# Minibinder replacements against a STAS/SEC14 domain-containing protein

The target is a STAS/SEC14 domain-containing protein from Bacteroidota, possibly a single domain of it.

Target sequence: MSLPPVTFELKEHYLLVTGHGVRNSLTGMIDSASLIMKMARETNSHKMLVDFRQLQINVRITEAFNIVKTYEKKMPDLRTVLVAAVFESHHRAFASYWQEVSSKRGFTIKVFEDFGEAEKWLLKQD

Starting binder sequence: PTPEKLVSDFRESLAKIDTAKDSVRALQDFKKYLEKLRDEGKFTSEETQNMKNQANFILIEKYKNS

Nothing is measured in a lab here: both the structures and the effect of each replacement are computed predictions.

Step 1. The binder takes lysine in place of Leu27 (helix 2) and tyrosine in place of Asn50 (helix 3). The old residues only graze target Phe8 and Met1, respectively. In the prediction, the pair seems to hurt binding badly. No reliable pose emerges, so contacts cannot explain the loss. The starting design remains the current lead.

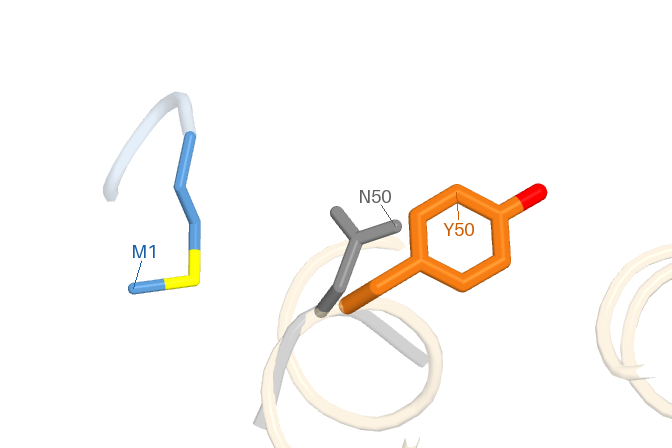
Tyrosine in place of Asn50 near target Met1, overlaid on the earlier pose, with the old side chain gray, the new one orange and the target blue. Each close-up shows one of several predicted models, with close polar atoms joined by dashes; the description keeps to bonds found in a majority of the models.

Step 2. Helix 3 takes aspartate in place of Asn56, which rests on target Pro4 and Thr7, and tyrosine in place of Phe57, which lies along target Ser2 through Pro5. Together they make predicted binding much stronger, and the variant becomes the current lead. Asp56 keeps the same partners, while Tyr57 touches target Met1, Leu3 and Pro4 and hydrogen-bonds to the Leu3 backbone. Binder Asn50 and Asn53 gain bonds to the target Met1 backbone. Securing the target's N-terminal loop may explain the gain, though neither replacement can be credited alone.

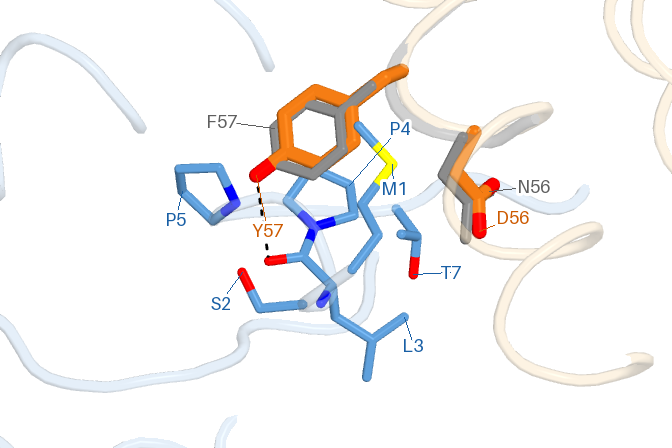
Aspartate in place of Asn56 and tyrosine in place of Phe57, with target Met1 through Pro5 and Thr7.

Step 3. Asparagine goes in place of Tyr57, which covers target Met1, Leu3 and Pro4. The computed verdict is a probable large impairment. Asn57 bonds to the target Ser2 backbone but packs only against Pro4, and binder Asn53 loses contacts with the loop. A hydrogen bond apparently cannot substitute for the ring's broad surface.

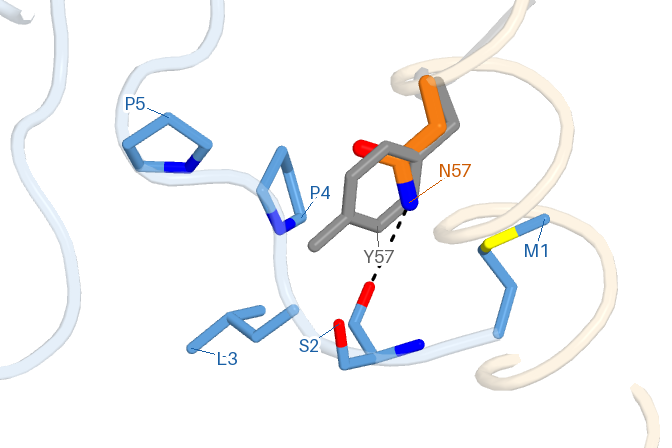
Asparagine in place of Tyr57, with target Met1 through Pro5.

Step 4. Alanine goes in place of Lys21 (helix 2), which lies against target Leu10 and Thr43, and tyrosine in place of the terminal Ser66, whose backbone bonds to target Lys38. Under this variant, interaction is expected to be strongly disfavoured. Tyr66 keeps the bond, but Ala21 hardly reaches the target. Losing lysine's long carbon chain may contribute, as may tyrosine's bulk.

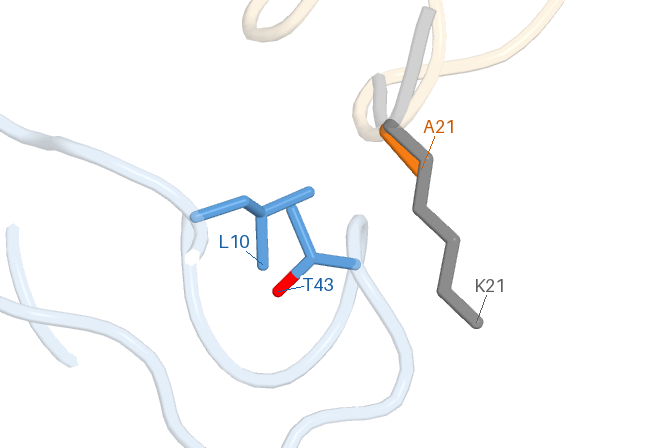
Alanine in place of Lys21, with target Leu10 and Thr43.

Step 5. Helix 2 takes arginine in place of Gln28, which touches target Glu9 and hydrogen-bonds to the Leu10 backbone. The predicted effect on binding is unfavourable. Arg28 finds no lasting contact despite the nearby glutamate, suggesting that an amide fitted to this strand matters more than opposite charge.

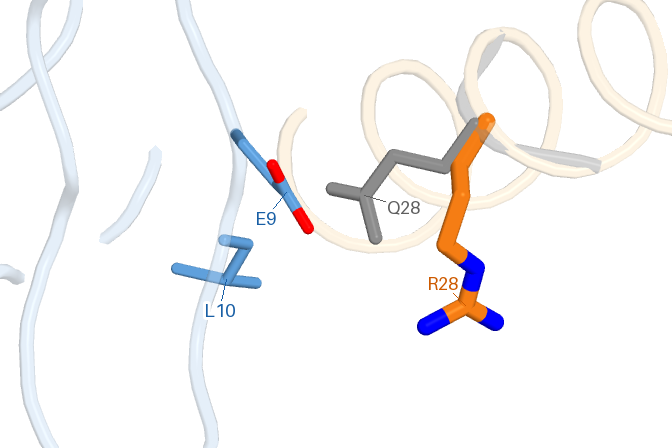
Arginine in place of Gln28, with target Glu9 and Leu10.

Step 6. Isoleucine goes in place of Gln28, the partner of target Glu9 and Leu10, and tryptophan in place of Ile60 (helix 3), which meets target Pro4 and Leu35. As modelled, this seems to hurt binding greatly. Ile28 touches target Leu10 without the bond, and Trp60 additionally reaches target Pro5, Asp31 and Ser32. The pose shifts, perhaps to accommodate the large ring, and binder Ala20 and Lys21 lose their contacts.

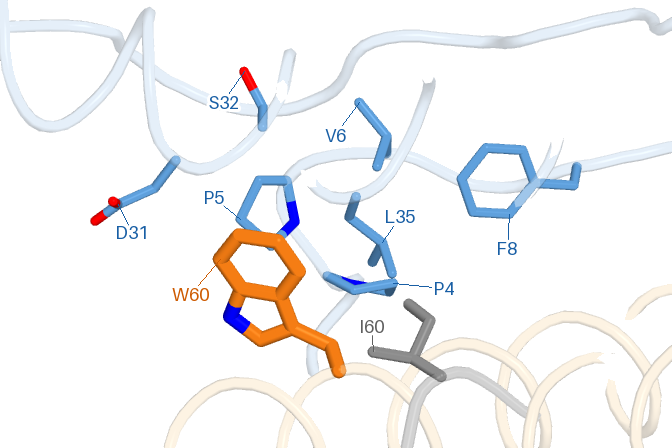
Tryptophan in place of Ile60, with target residues including Pro4, Pro5, Asp31, Ser32 and Leu35.

Step 7. Isoleucine goes in place of Tyr57, bonded to the target Leu3 backbone, and threonine in place of Ser66, bonded to target Lys38. The pair makes computed binding much weaker. Ile57 retains target Met1 and Pro4 but loses Leu3, and Thr66 only brushes Lys38. Either missing hydrogen bond could matter.

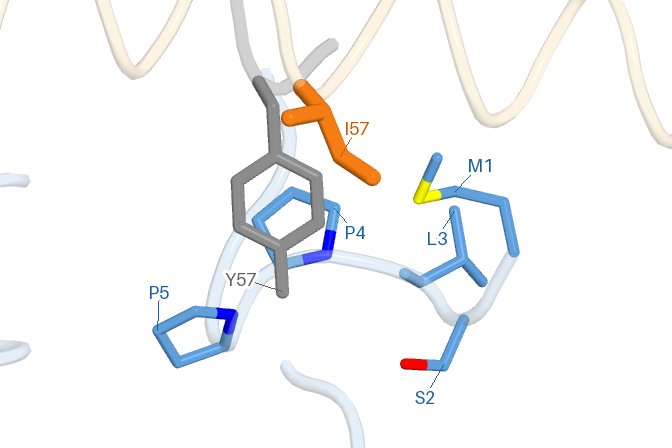
Isoleucine in place of Tyr57, with target Met1 through Pro5.

Step 8. Isoleucine goes in place of Leu27, which skims target Phe8, and phenylalanine in place of Leu59 (helix 3), which rests on target Met39. The prediction is a probable major impairment. Ile27 has no stable partner, while Phe59 touches both target residues. Binder Lys21 loses target Thr43 and binder Asn50 loses its bond to Met1, so the added packing may come at a cost elsewhere.

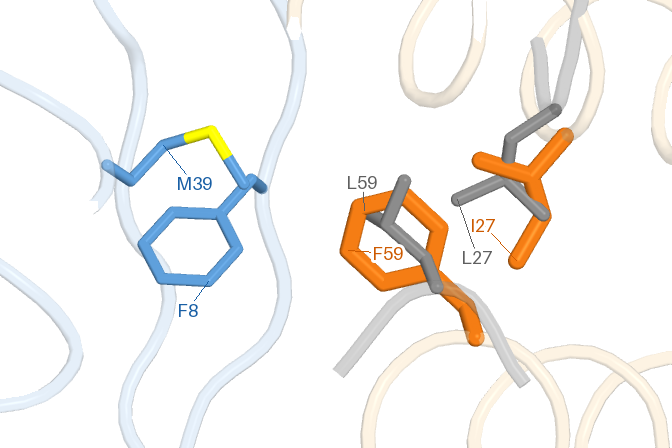
Isoleucine in place of Leu27 and phenylalanine in place of Leu59, with target Phe8 and Met39.

Step 9. Leucine goes in place of Asn50, which hydrogen-bonds to the target Met1 backbone. With this replacement, interaction is predicted to be disfavoured. Leu50 lies against Met1, while binder Asn53 stops packing there. The likely cost is the bond, which a hydrocarbon side chain cannot form.

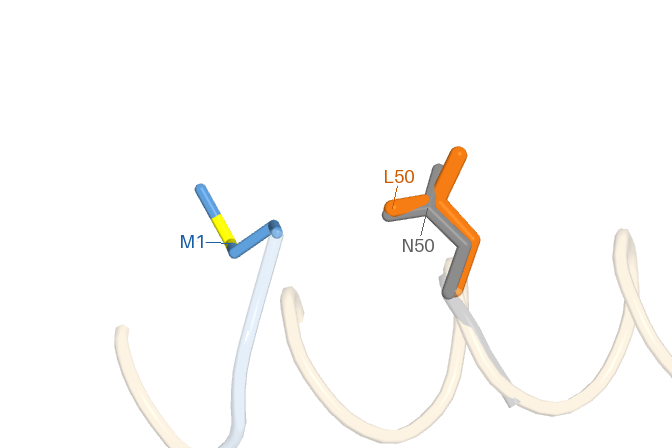
Leucine in place of Asn50, with target Met1.

Step 10. Methionine goes in place of Gln28, bonded to the target Leu10 backbone, and alanine in place of Lys64 (helix 3), which just reaches target Leu35. The modelled effect on binding is very unfavourable. Met28 touches Leu10 but gives up the bond and target Glu9, and Ala64 makes no persistent contact. This fits a need for the amide, although Ala64 may share responsibility.

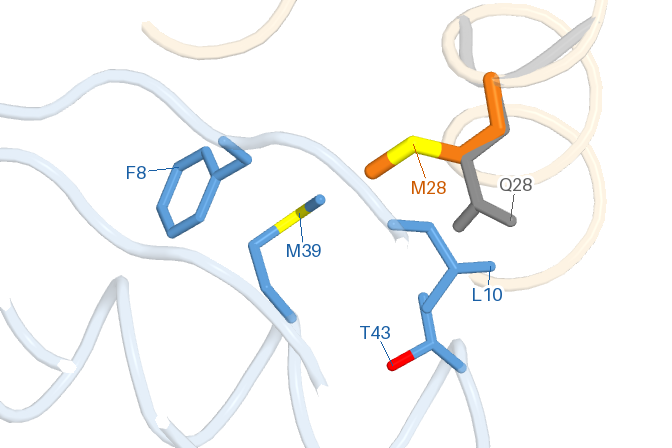
Methionine in place of Gln28, with target Phe8, Leu10, Met39 and Thr43, the old binder overlaid on the new pose.

Step 11. Leucine goes in place of Asn50 and tyrosine in place of Ser66, residues that bond to target Met1 and Lys38, respectively. The combination seems to hurt predicted binding severely. Leu50 still touches Met1, but both bonds vanish. The loss exceeds that of Leu50 alone, suggesting that tyrosine suits the binder's tail poorly.

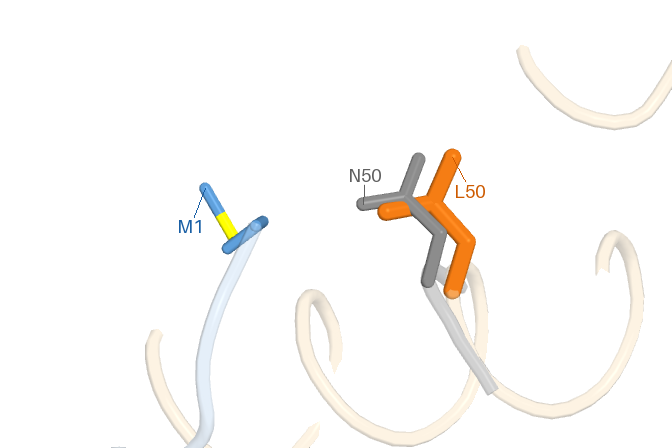
Leucine in place of Asn50, beside target Met1.

Step 12. Helix 2 takes threonine in place of Ala20, which sits against target Glu42. This makes modelled binding much weaker. Thr20 adds a bond to Glu42 and contact with target Met39, while binder Lys21 loses target Thr43. The contacts do not readily explain so large a loss; a branched side chain may crowd the target helix.

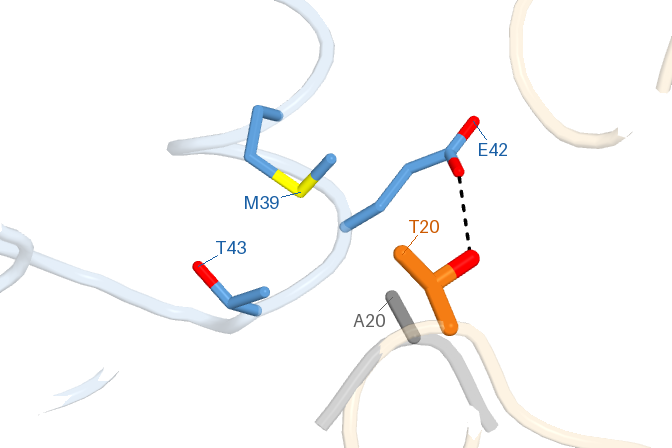
Threonine in place of Ala20, with target Met39, Glu42 and Thr43.

Step 13. Tyrosine goes in place of Val24 (helix 2), which touches target Glu9 and Leu10, and valine in place of Tyr57, which covers the target's N-terminal loop. The computed result is a probable severe impairment. The binder cannot be placed with confidence, leaving no contacts to interpret.

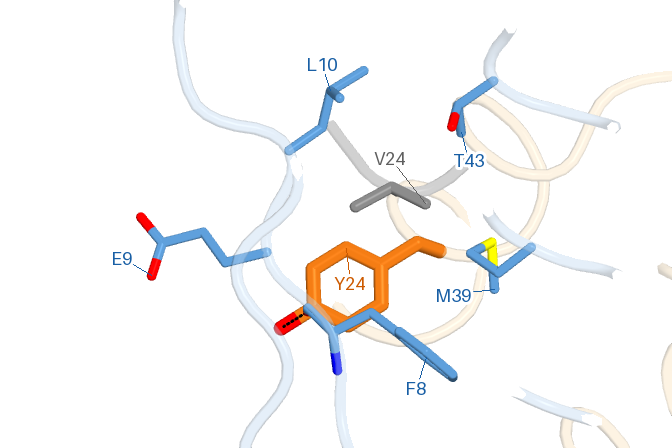
Tyrosine in place of Val24, with target Phe8 through Leu10, Met39 and Thr43.

Step 14. Arginine goes in place of Lys21, which leans on target Leu10 and Thr43. Under this variant, interaction is expected to be favoured, and Arg21 joins Asp56 and Tyr57 in the current lead. It keeps both contacts and hydrogen-bonds to the backbone of Thr43, a residue that binder Ala20 now also touches. Arginine probably preserves lysine's packing while extending a donor to the end of the target helix.

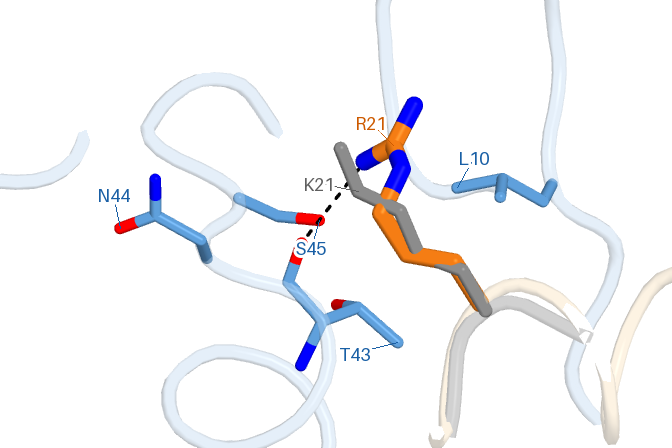
Arginine in place of Lys21, with target Leu10 and Thr43 through Ser45.

Step 15. Phenylalanine goes in place of Val24, next to target Glu9 and Leu10, and isoleucine in place of Tyr63 (helix 3), next to target Met39 and Glu42. The computed effect on binding is unfavourable. Ile63 keeps its partners, while Phe24 spreads over target Phe8, Leu10, Met39 and Thr43. Binder Ala20 and Arg21 lose their packing against Thr43, so the ring may displace its neighbours.

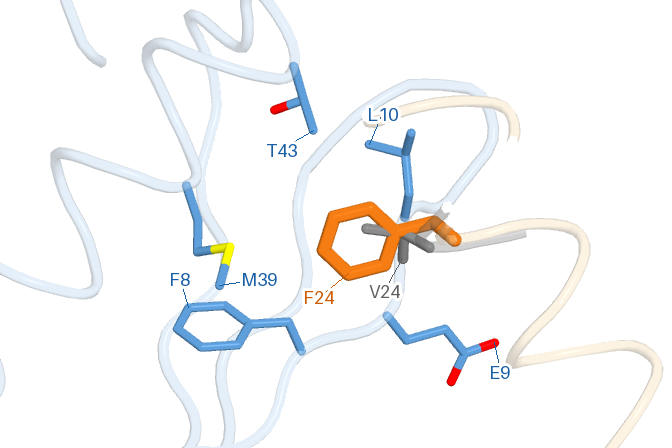
Phenylalanine in place of Val24, with target Phe8 through Leu10, Met39 and Thr43.

Step 16. Alanine goes in place of Asp56, which meets target Pro4 and Thr7, and lysine in place of Tyr57, which meets target Met1, Leu3 and Pro4. In the prediction, this seems to hurt binding sharply. No dependable pose remains, so a lost hold on the target loop is only a guess.

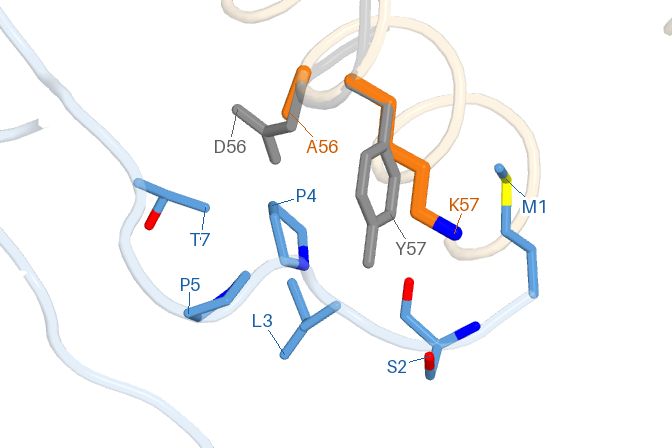
Alanine in place of Asp56 and lysine in place of Tyr57, overlaid on the earlier pose, with target Met1 through Pro5 and Thr7.

Step 17. Tyrosine goes in place of Ala20, against target Glu42 and Thr43, and isoleucine in place of Asn53 (helix 3), which lines target Met1 through Leu3 and bonds to the Met1 backbone. These make predicted binding far weaker. The pose is unresolved; crowding by the ring and loss of the amide are both plausible causes.

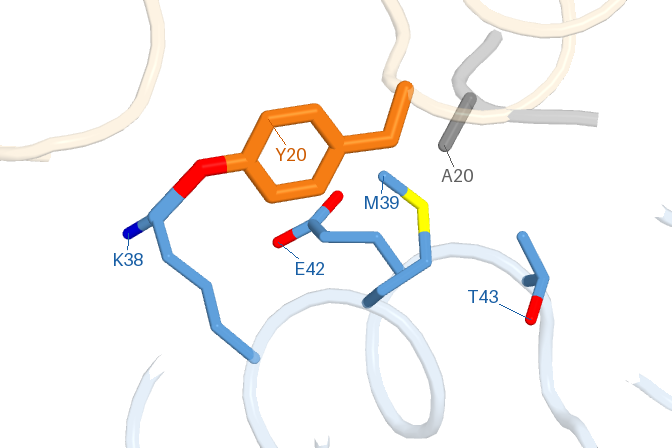
Tyrosine in place of Ala20, with target Lys38, Met39, Glu42 and Thr43.

Step 18. Tryptophan goes in place of Tyr57, on target Met1, Leu3 and Pro4, and valine in place of Tyr63, on target Met39 and Glu42. The prediction is a probable improvement, and both enter the current lead. Trp57 adds target Pro5 and bonds to the backbone of Ser2 instead of Leu3. Val63 nestles against target Leu35, Lys38 and Met39, and binder Ser66 gains a bond to target Glu42. A broader ring on the loop and a compact side chain on the helix may both help, but their effects are not separated.

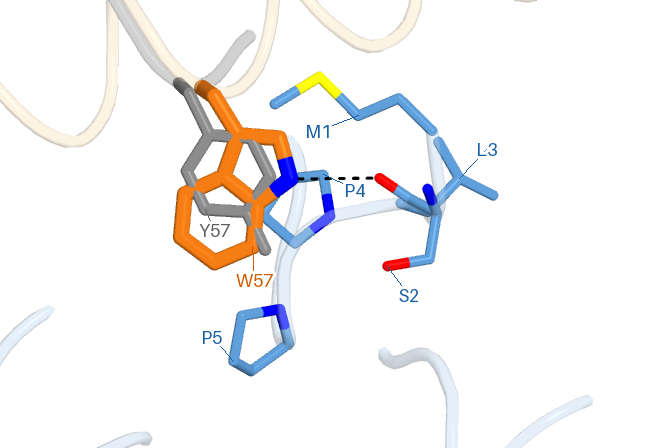
Tryptophan in place of Tyr57, with target Met1 through Pro5.

The best design overall carries Arg21, Asp56, Trp57 and Val63. Its interface is modelled with confidence, and it is predicted to bind far better than the start.

Final binder sequence: PTPEKLVSDFRESLAKIDTARDSVRALQDFKKYLEKLRDEGKFTSEETQNMKNQADWILIEKVKNS

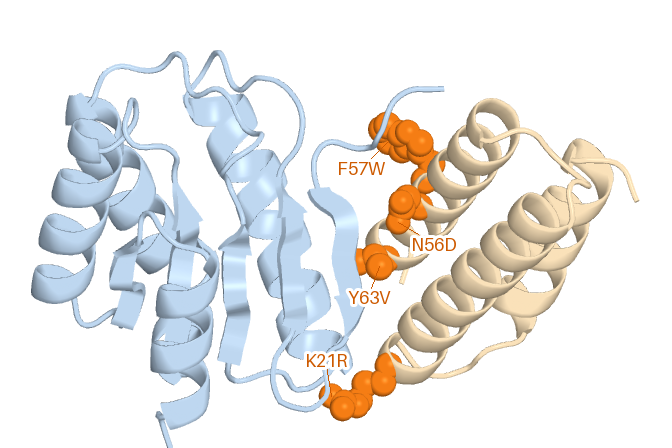
The final complex, with the target pale blue, the binder pale orange and the side chains that differ from the start as orange spheres.

At the target's N-terminal loop, the predictions favour a large aromatic that can donate a hydrogen bond at binder position 57, supported by the amides of Asn50 and Asn53, with Asp56 alongside. At the target strand, they favour binder Gln28 for its backbone bond and a compact Val24. Against the target helix, they favour a small Ala20, a long hydrogen-bonding Arg21 and moderately sized aliphatic residues at binder positions 59, 60 and 63.

They argue against non-aromatic residues at binder position 57, removing the backbone-binding amides, or enlarging Ala20. Added bulk at positions 24, 59, 60 and 66 also looks unhelpful, though that evidence comes from paired replacements. Extra contacts at one position tend not to improve predicted binding when neighbouring residues lose much of their hold.